# Nanobody design against a Mycobacteriaceae WYL domain-containing protein

Target: MRSGPDTSLFDPDTADPSLPTATLLIDRSASWMFDYYPLRVLKEFPDGSCEASMTYASEQWMTRFVLGFGAAVRVLAPAGLAEQVRQSASAALAAYRVGIDSAGE

Starting nanobody, numbered sequentially: QVQLQESGGGLVQSGGSLRLSCAASRNLDDLFLLGWYRQAPGNQRELVASIMDLVITKYVDSVKGRFTISRDIAENTVYLQMNSLNPEDTAVYYCKGEFFEGLGTNDYWGKGTQVTVSS

The two are predicted to dock like this:
């Protein structure tokens, strides 16, 4: 578990306290994210994964951020954000099926 | 393709202020992260300040309290307000924008703007 302030993260004192926070499950393969993004460790698991919180302003931004990590990052909360991520991933997959069907003729 | 254009550099006396602008050819709603970098002669280009999700900012220690990053969404422009400038801030300042494209991002650099702080 990380201890003390992590000076590599964005300064949490500059965050607007009215902004929402996402709870993310971060796979051990993506542990490098803690060096670049304003993630606060909430819980560490024996397999090397952890739960972390991240403040965000735009649901669309956070959805696109999470989708960029594929299966290595999953939204645990809030449920609305998790659902938006699922819907966006499904829409992206559907676009590939349309292209495949057109080429298959 | 995104074009970034910096402006607002110039010559200023120690203790003075400048405001840099980074105008983007693309809507800032698609911006993942924008960083201001600087490069003094003989040095490596270094991050100075960044903004993520248009509101989440980070500053390196040497500029905290003196520099402020902000933006104007309607003008597709990100700003760097630089106060209490000293000669060690003399450098070419660059903006680097990372924009969402598909499920990832692509990086774009401006051409830079010179900031010179005289003693």
């Amino acid at each position: 578990m990380r201890s003390g302030p992590d000076t590599s993260l964005f300064d949490p004192d500059t965050a607007d306290p009215s902004l929402p926070t996402a709870t993310l499950l971060i796979d051990r393969s993506a542990s490098w994210m803690f060096d670049y993004y304003p993630l606060r460790v909430l819980k560490e698991f024996p397999d090397g994964s952890c739960e972390a919180s991240m403040t965000y302003a735009s649901e669309q931004w956070m959805t696109r951020f999470v989708l960029g990590f594929g299966a290595a990052v999953r939204v645990l909360a809030p449920a609305g954000l998790a659902e938006q991520v699922r819907q966006s991933a499904s829409a992206a997959l559907a676009a590939y099926r349309v292209g495949i069907d057109s080429a298959g003729e | 393709q995104v074009q970034l254009q910096e402006s607002g550099g110039g010559l200023v006396q120690s203790g003075g202020s400048l405001r840099l602008s980074c105008a983007a050819s693309r809507n800032l709603d698609d911006l993942f992260l924008l960083g201001w970098y600087r490069q003094a002669p003989g040095n490596q280009r270094e991050l100075v300040a960044s903004i993520m999700d248009l509101v989440i900012t980070k500053y390196v220690d040497s500029v905290k309290g003196r520099f402020t990053i902000s933006r104007d969404i309607a003008e597709n422009t990100v700003y760097l307000q630089m106060n209490s400038l000293n000669p060690e801030d003399t450098a070419v300042y660059y903006c680097k924008g990372e924009f969402f494209e598909g499920l990832g991002t692509n990086d774009y650099w401006g051409k830079g703007t010179q900031v010179t702080v005289s003693s």

All structures and binding effects here are computed predictions, not measurements.

## CDR2 and CDR3

Round 1. Binder D53 hydrogen-bonds to the backbone of target A57 and S58, while binder T57 grazes target F10, D11 and T14. What do D53V and T57Y do?

Result: They are expected to hurt badly, with no reliable binding pose. Branched valine or bulky tyrosine may crowd the interface. Changes that hurt are dropped, so the starting nanobody remains the working design.

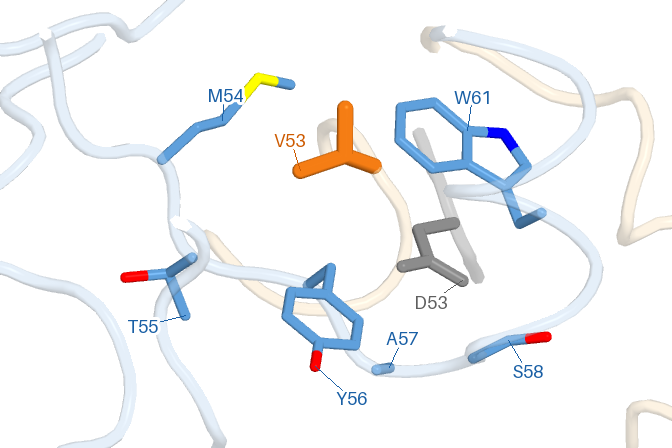
D53V near target A57, S58 and W61, with the old side chain gray, the new orange and target residues blue. Throughout, dashed lines are the polar contacts of just the one model drawn; a bond that most other predictions lack is treated as absent in the text.

Round 2. Binder S50 brushes target F10, and binder F100 rests against target W61 and R64. What about S50D with F100Y?

Result: Again the changes are expected to hurt greatly, and the placement is uncertain. Both add polarity near aromatic rings, where shedding water may be costly.

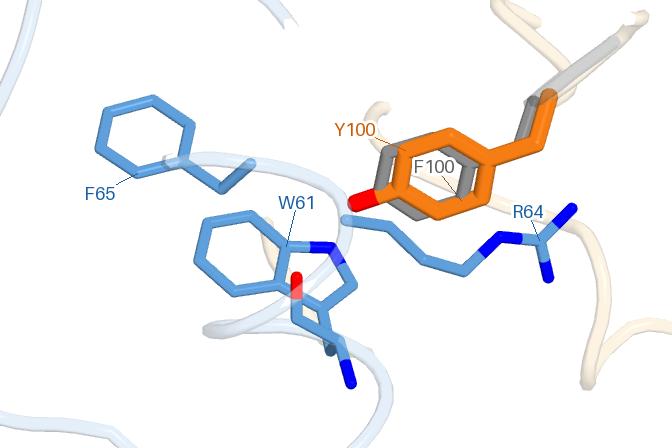
F100Y, overlaid on the earlier pose, near target W61, R64 and F65.

Round 3. Binder K58 lies against target F10 and hydrogen-bonds to the S8 backbone. What if K58Q and F100A join S50D and D53G?

Result: The set is expected to hurt severely. No dependable pose emerges to explain why, though alanine gives up a large packing surface.

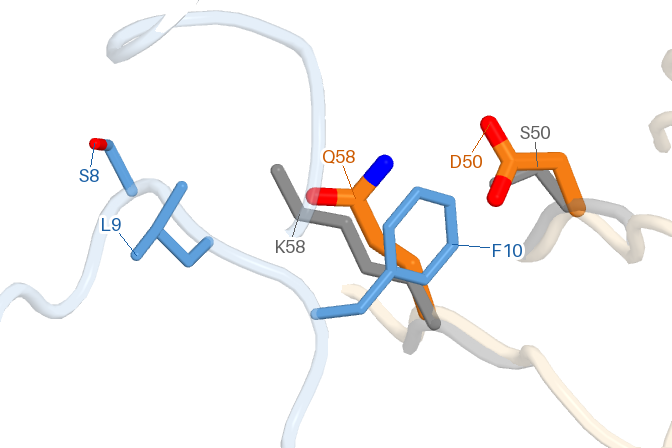
K58Q and S50D, overlaid on the earlier pose, near target S8, L9 and F10.

## Around target W61

Round 4. Binder F32 nestles against target Y37, W61 and F65, whereas binder L33 has no lasting contact. How do F32L and L33T fare?

Result: The pair is expected to help and enters the working design. L32 keeps those contacts and a backbone hydrogen bond to W61, while T33 stays uninvolved. Binder L31 gains a backbone bond to W61, and binder I56 and F100 reach target T55 and F65, respectively. Smaller leucine may let its neighbors settle closer, though threonine could contribute.

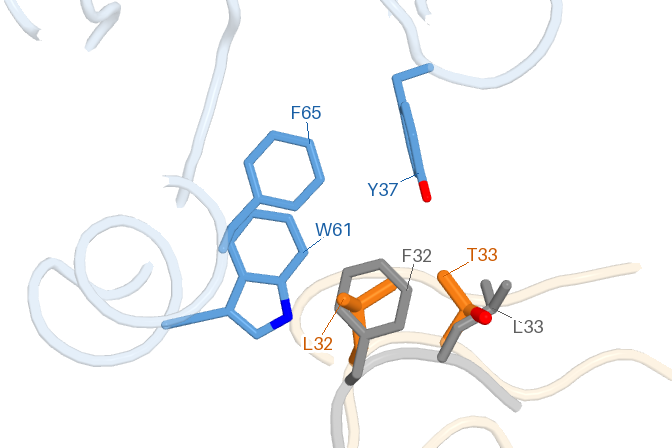
F32L and L33T near target Y37, W61 and F65.

Round 5. Binder M52 touches target P38, M54 and W61, and binder D53 bonds to the target backbone. What follows from M52L and D53G?

Result: Together they are expected to hurt. The pose shifts, L52 trades target M54 for F10 and Y37, and G53 only skims W61. Binder positions 32 and 53 lose hydrogen bonds, perhaps without enough compensation here.

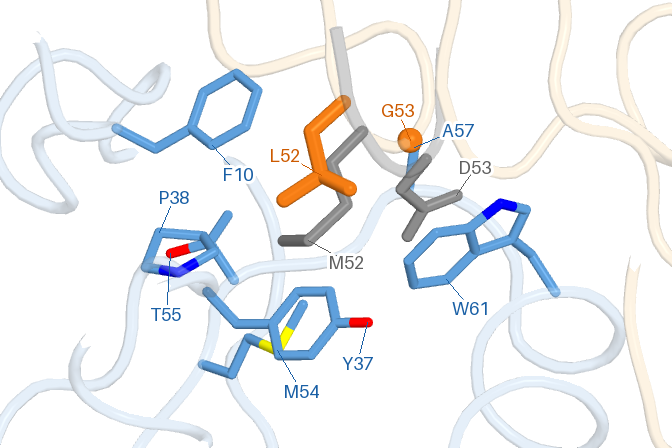
M52L and D53G near target F10, Y37, P38 and W61.

Round 6. Binder D30 forms a salt bridge with target R64, binder L31 and L32 bond to W61, and binder Y59 has no stable partner. What do D30Q, L31I, L32P and Y59F do?

Result: They are expected to hurt considerably. I31 packs against W61 and F59 gains a backbone bond to target D13, but the binder moves, the salt bridge disappears and P32 disengages. Lost charge pairing and proline's restricted backbone are plausible causes.

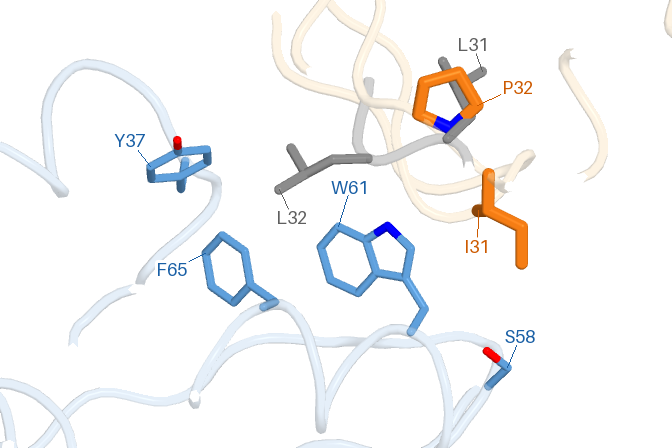
L32P and L31I near target Y37, W61 and F65.

Round 7. Binder L32 sits among the target's aromatics, K58 against target F10, and L103 against target L67 and A92. How about L32N, K58E, Y59L and L103F?

Result: This combination is expected to hurt. In a shifted pose, E58 adds target L9, L59 stays free and F103 keeps leucine's partners. N32 hydrogen-bonds to W61 but loses the hydrophobic packing, probably a poor exchange.

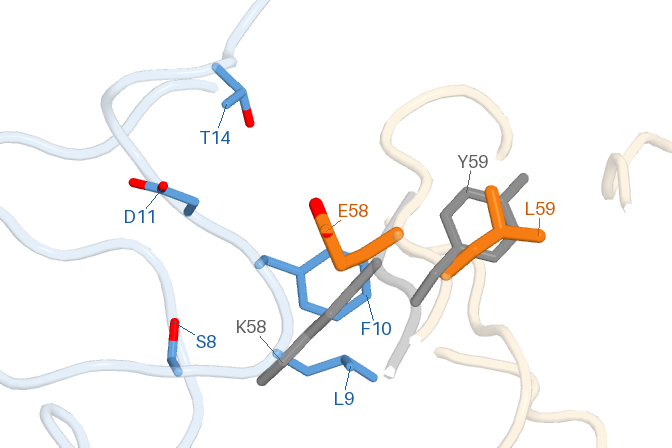
K58E and Y59L near target S8, L9 and F10.

Round 8. Binder L32 and F100 both lean on target W61 and F65. What happens with L32N and F100R?

Result: The pair is expected to hurt heavily, leaving no trustworthy pose. Both remove hydrophobic surface, and arginine may also repel target R64.

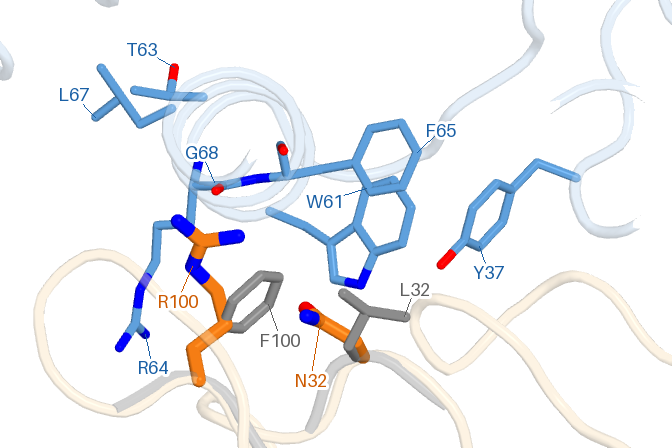
F100R and L32N, overlaid on the earlier pose, near target W61, R64 and F65.

Round 9. Binder L32 meets target Y37, W61 and F65, while binder L103 covers target L67 and A92. What about L32F with L103S?

Result: These are expected to hurt a great deal. F32 keeps the same partners, but S103 lets go and the pose shifts, undoing the round 4 gains at binder L31 and F100. Both renewed bulk and lost packing may matter.

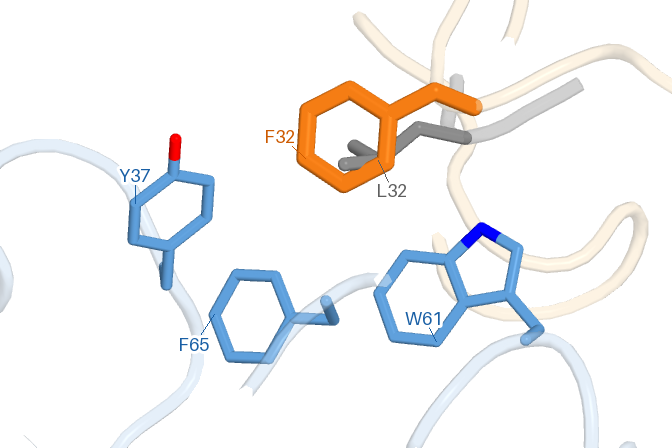
L32F near target Y37, W61 and F65.

Round 10. Binder D53 and F100 each touch target W61. How do D53S and F100Y fare?

Result: They are expected to hurt sharply, and no convincing pose remains. F100Y also appeared in round 2, making its added hydroxyl a suspect.

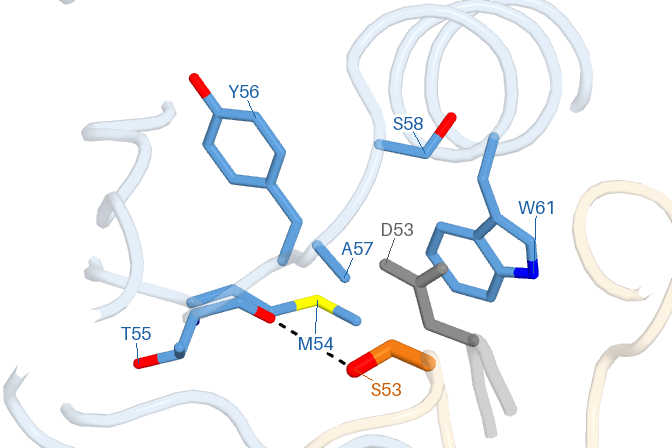
D53S near target A57, S58 and W61.

Round 11. Binder L32 and M52 both pack against target W61, with M52 also reaching target P38 and M54. What do L32R and M52Q bring?

Result: The changes are expected to hurt badly. R32 hydrogen-bonds to target Y37, but Q52 loses target M54 and binder L31 loses its backbone bond. This patch seems to prefer nonpolar partners.

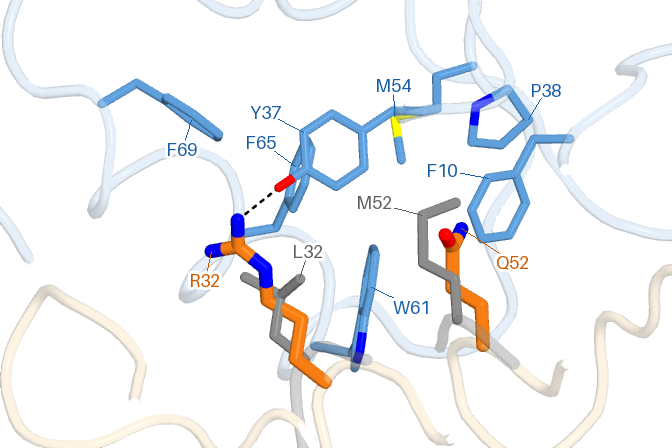
M52Q and L32R near target Y37, P38, M54 and W61.

## CDR2 and the flanking loops

Round 12. Binder L31 and D53 supply hydrogen bonds, L54 has no steady partner, and I56 lies against target T55 and Y56. What comes of L31S, D53G, L54N and I56V?

Result: The set is expected to help and joins the working design. S31 keeps the backbone bond to W61, while G53 and N54 only graze the target. As the pose shifts, V56 moves onto target F10, P12, A15 and P38, and binder V55 gains target A15 and L19. This packing may repay the bonds lost at binder positions 32 and 53, an exchange that round 5 apparently lacked.

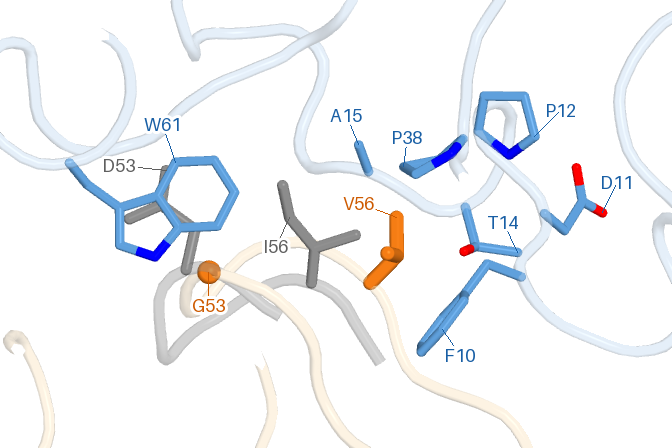
I56V and D53G near target F10, P12, A15, P38 and W61.

Round 13. Binder L32 contacts target W61 and F65, binder L103 touches target L67, and binder T57 and Y59 skim the target's N-terminal loop. What about L32N, T57Q, Y59T and L103V?

Result: They are expected to hurt greatly, with no credible pose. As in rounds 7 and 8, asparagine probably suits the aromatic patch poorly.

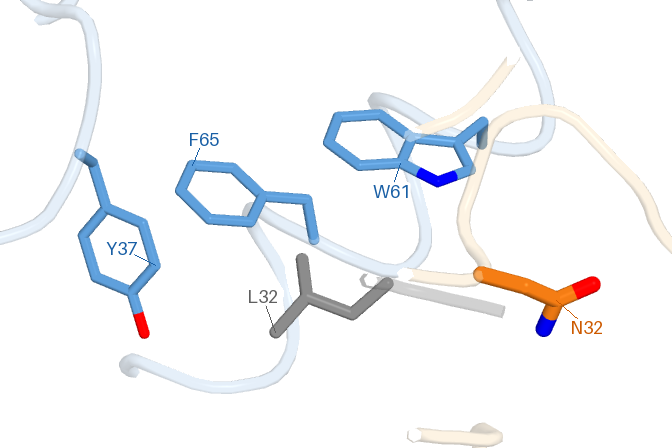
L32N, overlaid on the earlier pose, near target Y37, W61 and F65.

Round 14. Binder M52 packs against target F10, Y37, P38 and W61, and binder V55 against target A15, L19, T55, Y56 and A57. What do M52L and V55G do?

Result: This pair is expected to help, and the working design takes both. L52 keeps all of methionine's partners. G55 gives up its contacts, but binder N54 now packs against target T55 and hydrogen-bonds to its side chain and backbone. Glycine's flexibility may allow that turn.

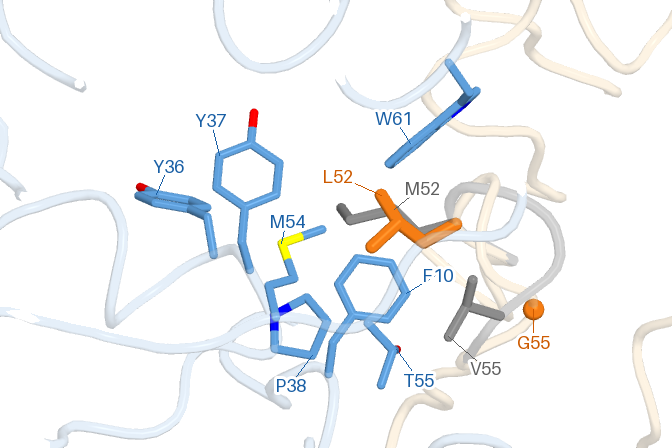
M52L and V55G near target F10, Y37, P38, T55 and W61.

Round 15. Binder G53 brushes target A57 and W61, while binder F100 lies against W61, R64 and F65, with a backbone bond to R64. How do G53P and F100Y fare?

Result: Both together are expected to hurt severely, and the pose becomes unreliable. Proline may distort the turn, and tyrosine is again suspect.

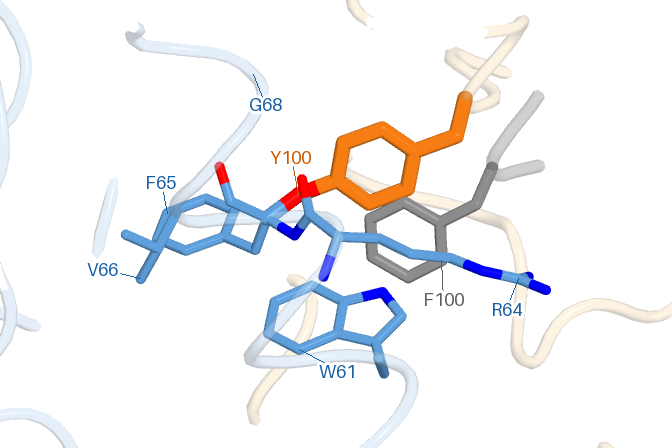
F100Y near target W61, R64 and F65.

Round 16. Binder N54 bonds to target T55, while binder S50, T57 and K58 lie along target F10. What follows from S50A, N54S, T57S and K58R?

Result: The set is expected to hurt. A50 and S57 alter little, and R58 adds target Y36 and a hydrogen bond to the S8 backbone. S54 loses the bonds to target T55, probably the main cost.

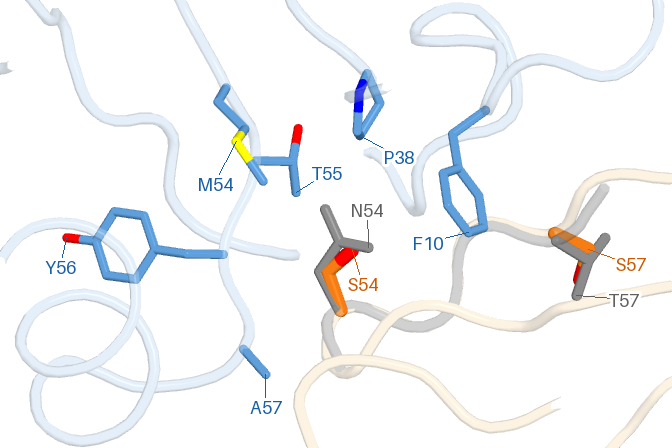
N54S and T57S near target F10, T55, Y56 and A57.

## The whole interface

The best design comes from round 14 and is predicted to bind far better than the start. It carries L31S, F32L, L33T, M52L, D53G, L54N, V55G and I56V.

Final nanobody: QVQLQESGGGLVQSGGSLRLSCAASRNLDDSLTLGWYRQAPGNQRELVASILGNGVTKYVDSVKGRFTISRDIAENTVYLQMNSLNPEDTAVYYCKGEFFEGLGTNDYWGKGTQVTVSS

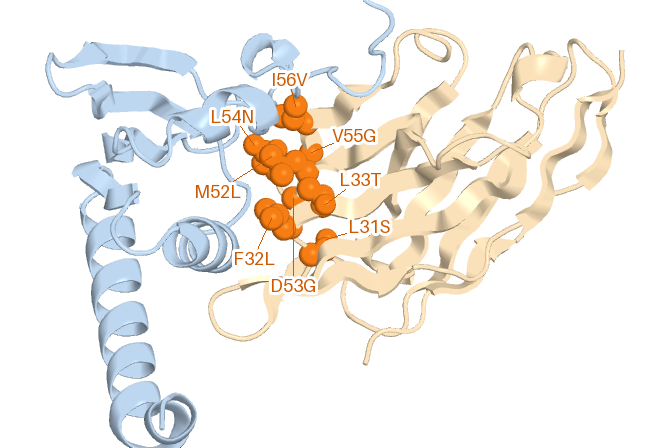
The final complex, with the target pale blue, the binder pale orange and side chains that differ from the start as orange spheres.

The predictions favor hydrophobic cover of the target: binder L32 and F100 on W61 and F65, binder L52 and V56 on F10 and P38, and binder L103 on L67 and A92. Around this core, they favor binder D30 pairing with target R64, the binder S31 backbone bonding to W61, and binder N54, between two glycines, bonding to target T55. Binder K58 and Y59 hold the target's loop around S8.

They disfavor polar or charged side chains at binder positions 32, 52 and 103, proline at 32 or 53, and every tested replacement of F100. Changes always came in groups, so these preferences remain inferences.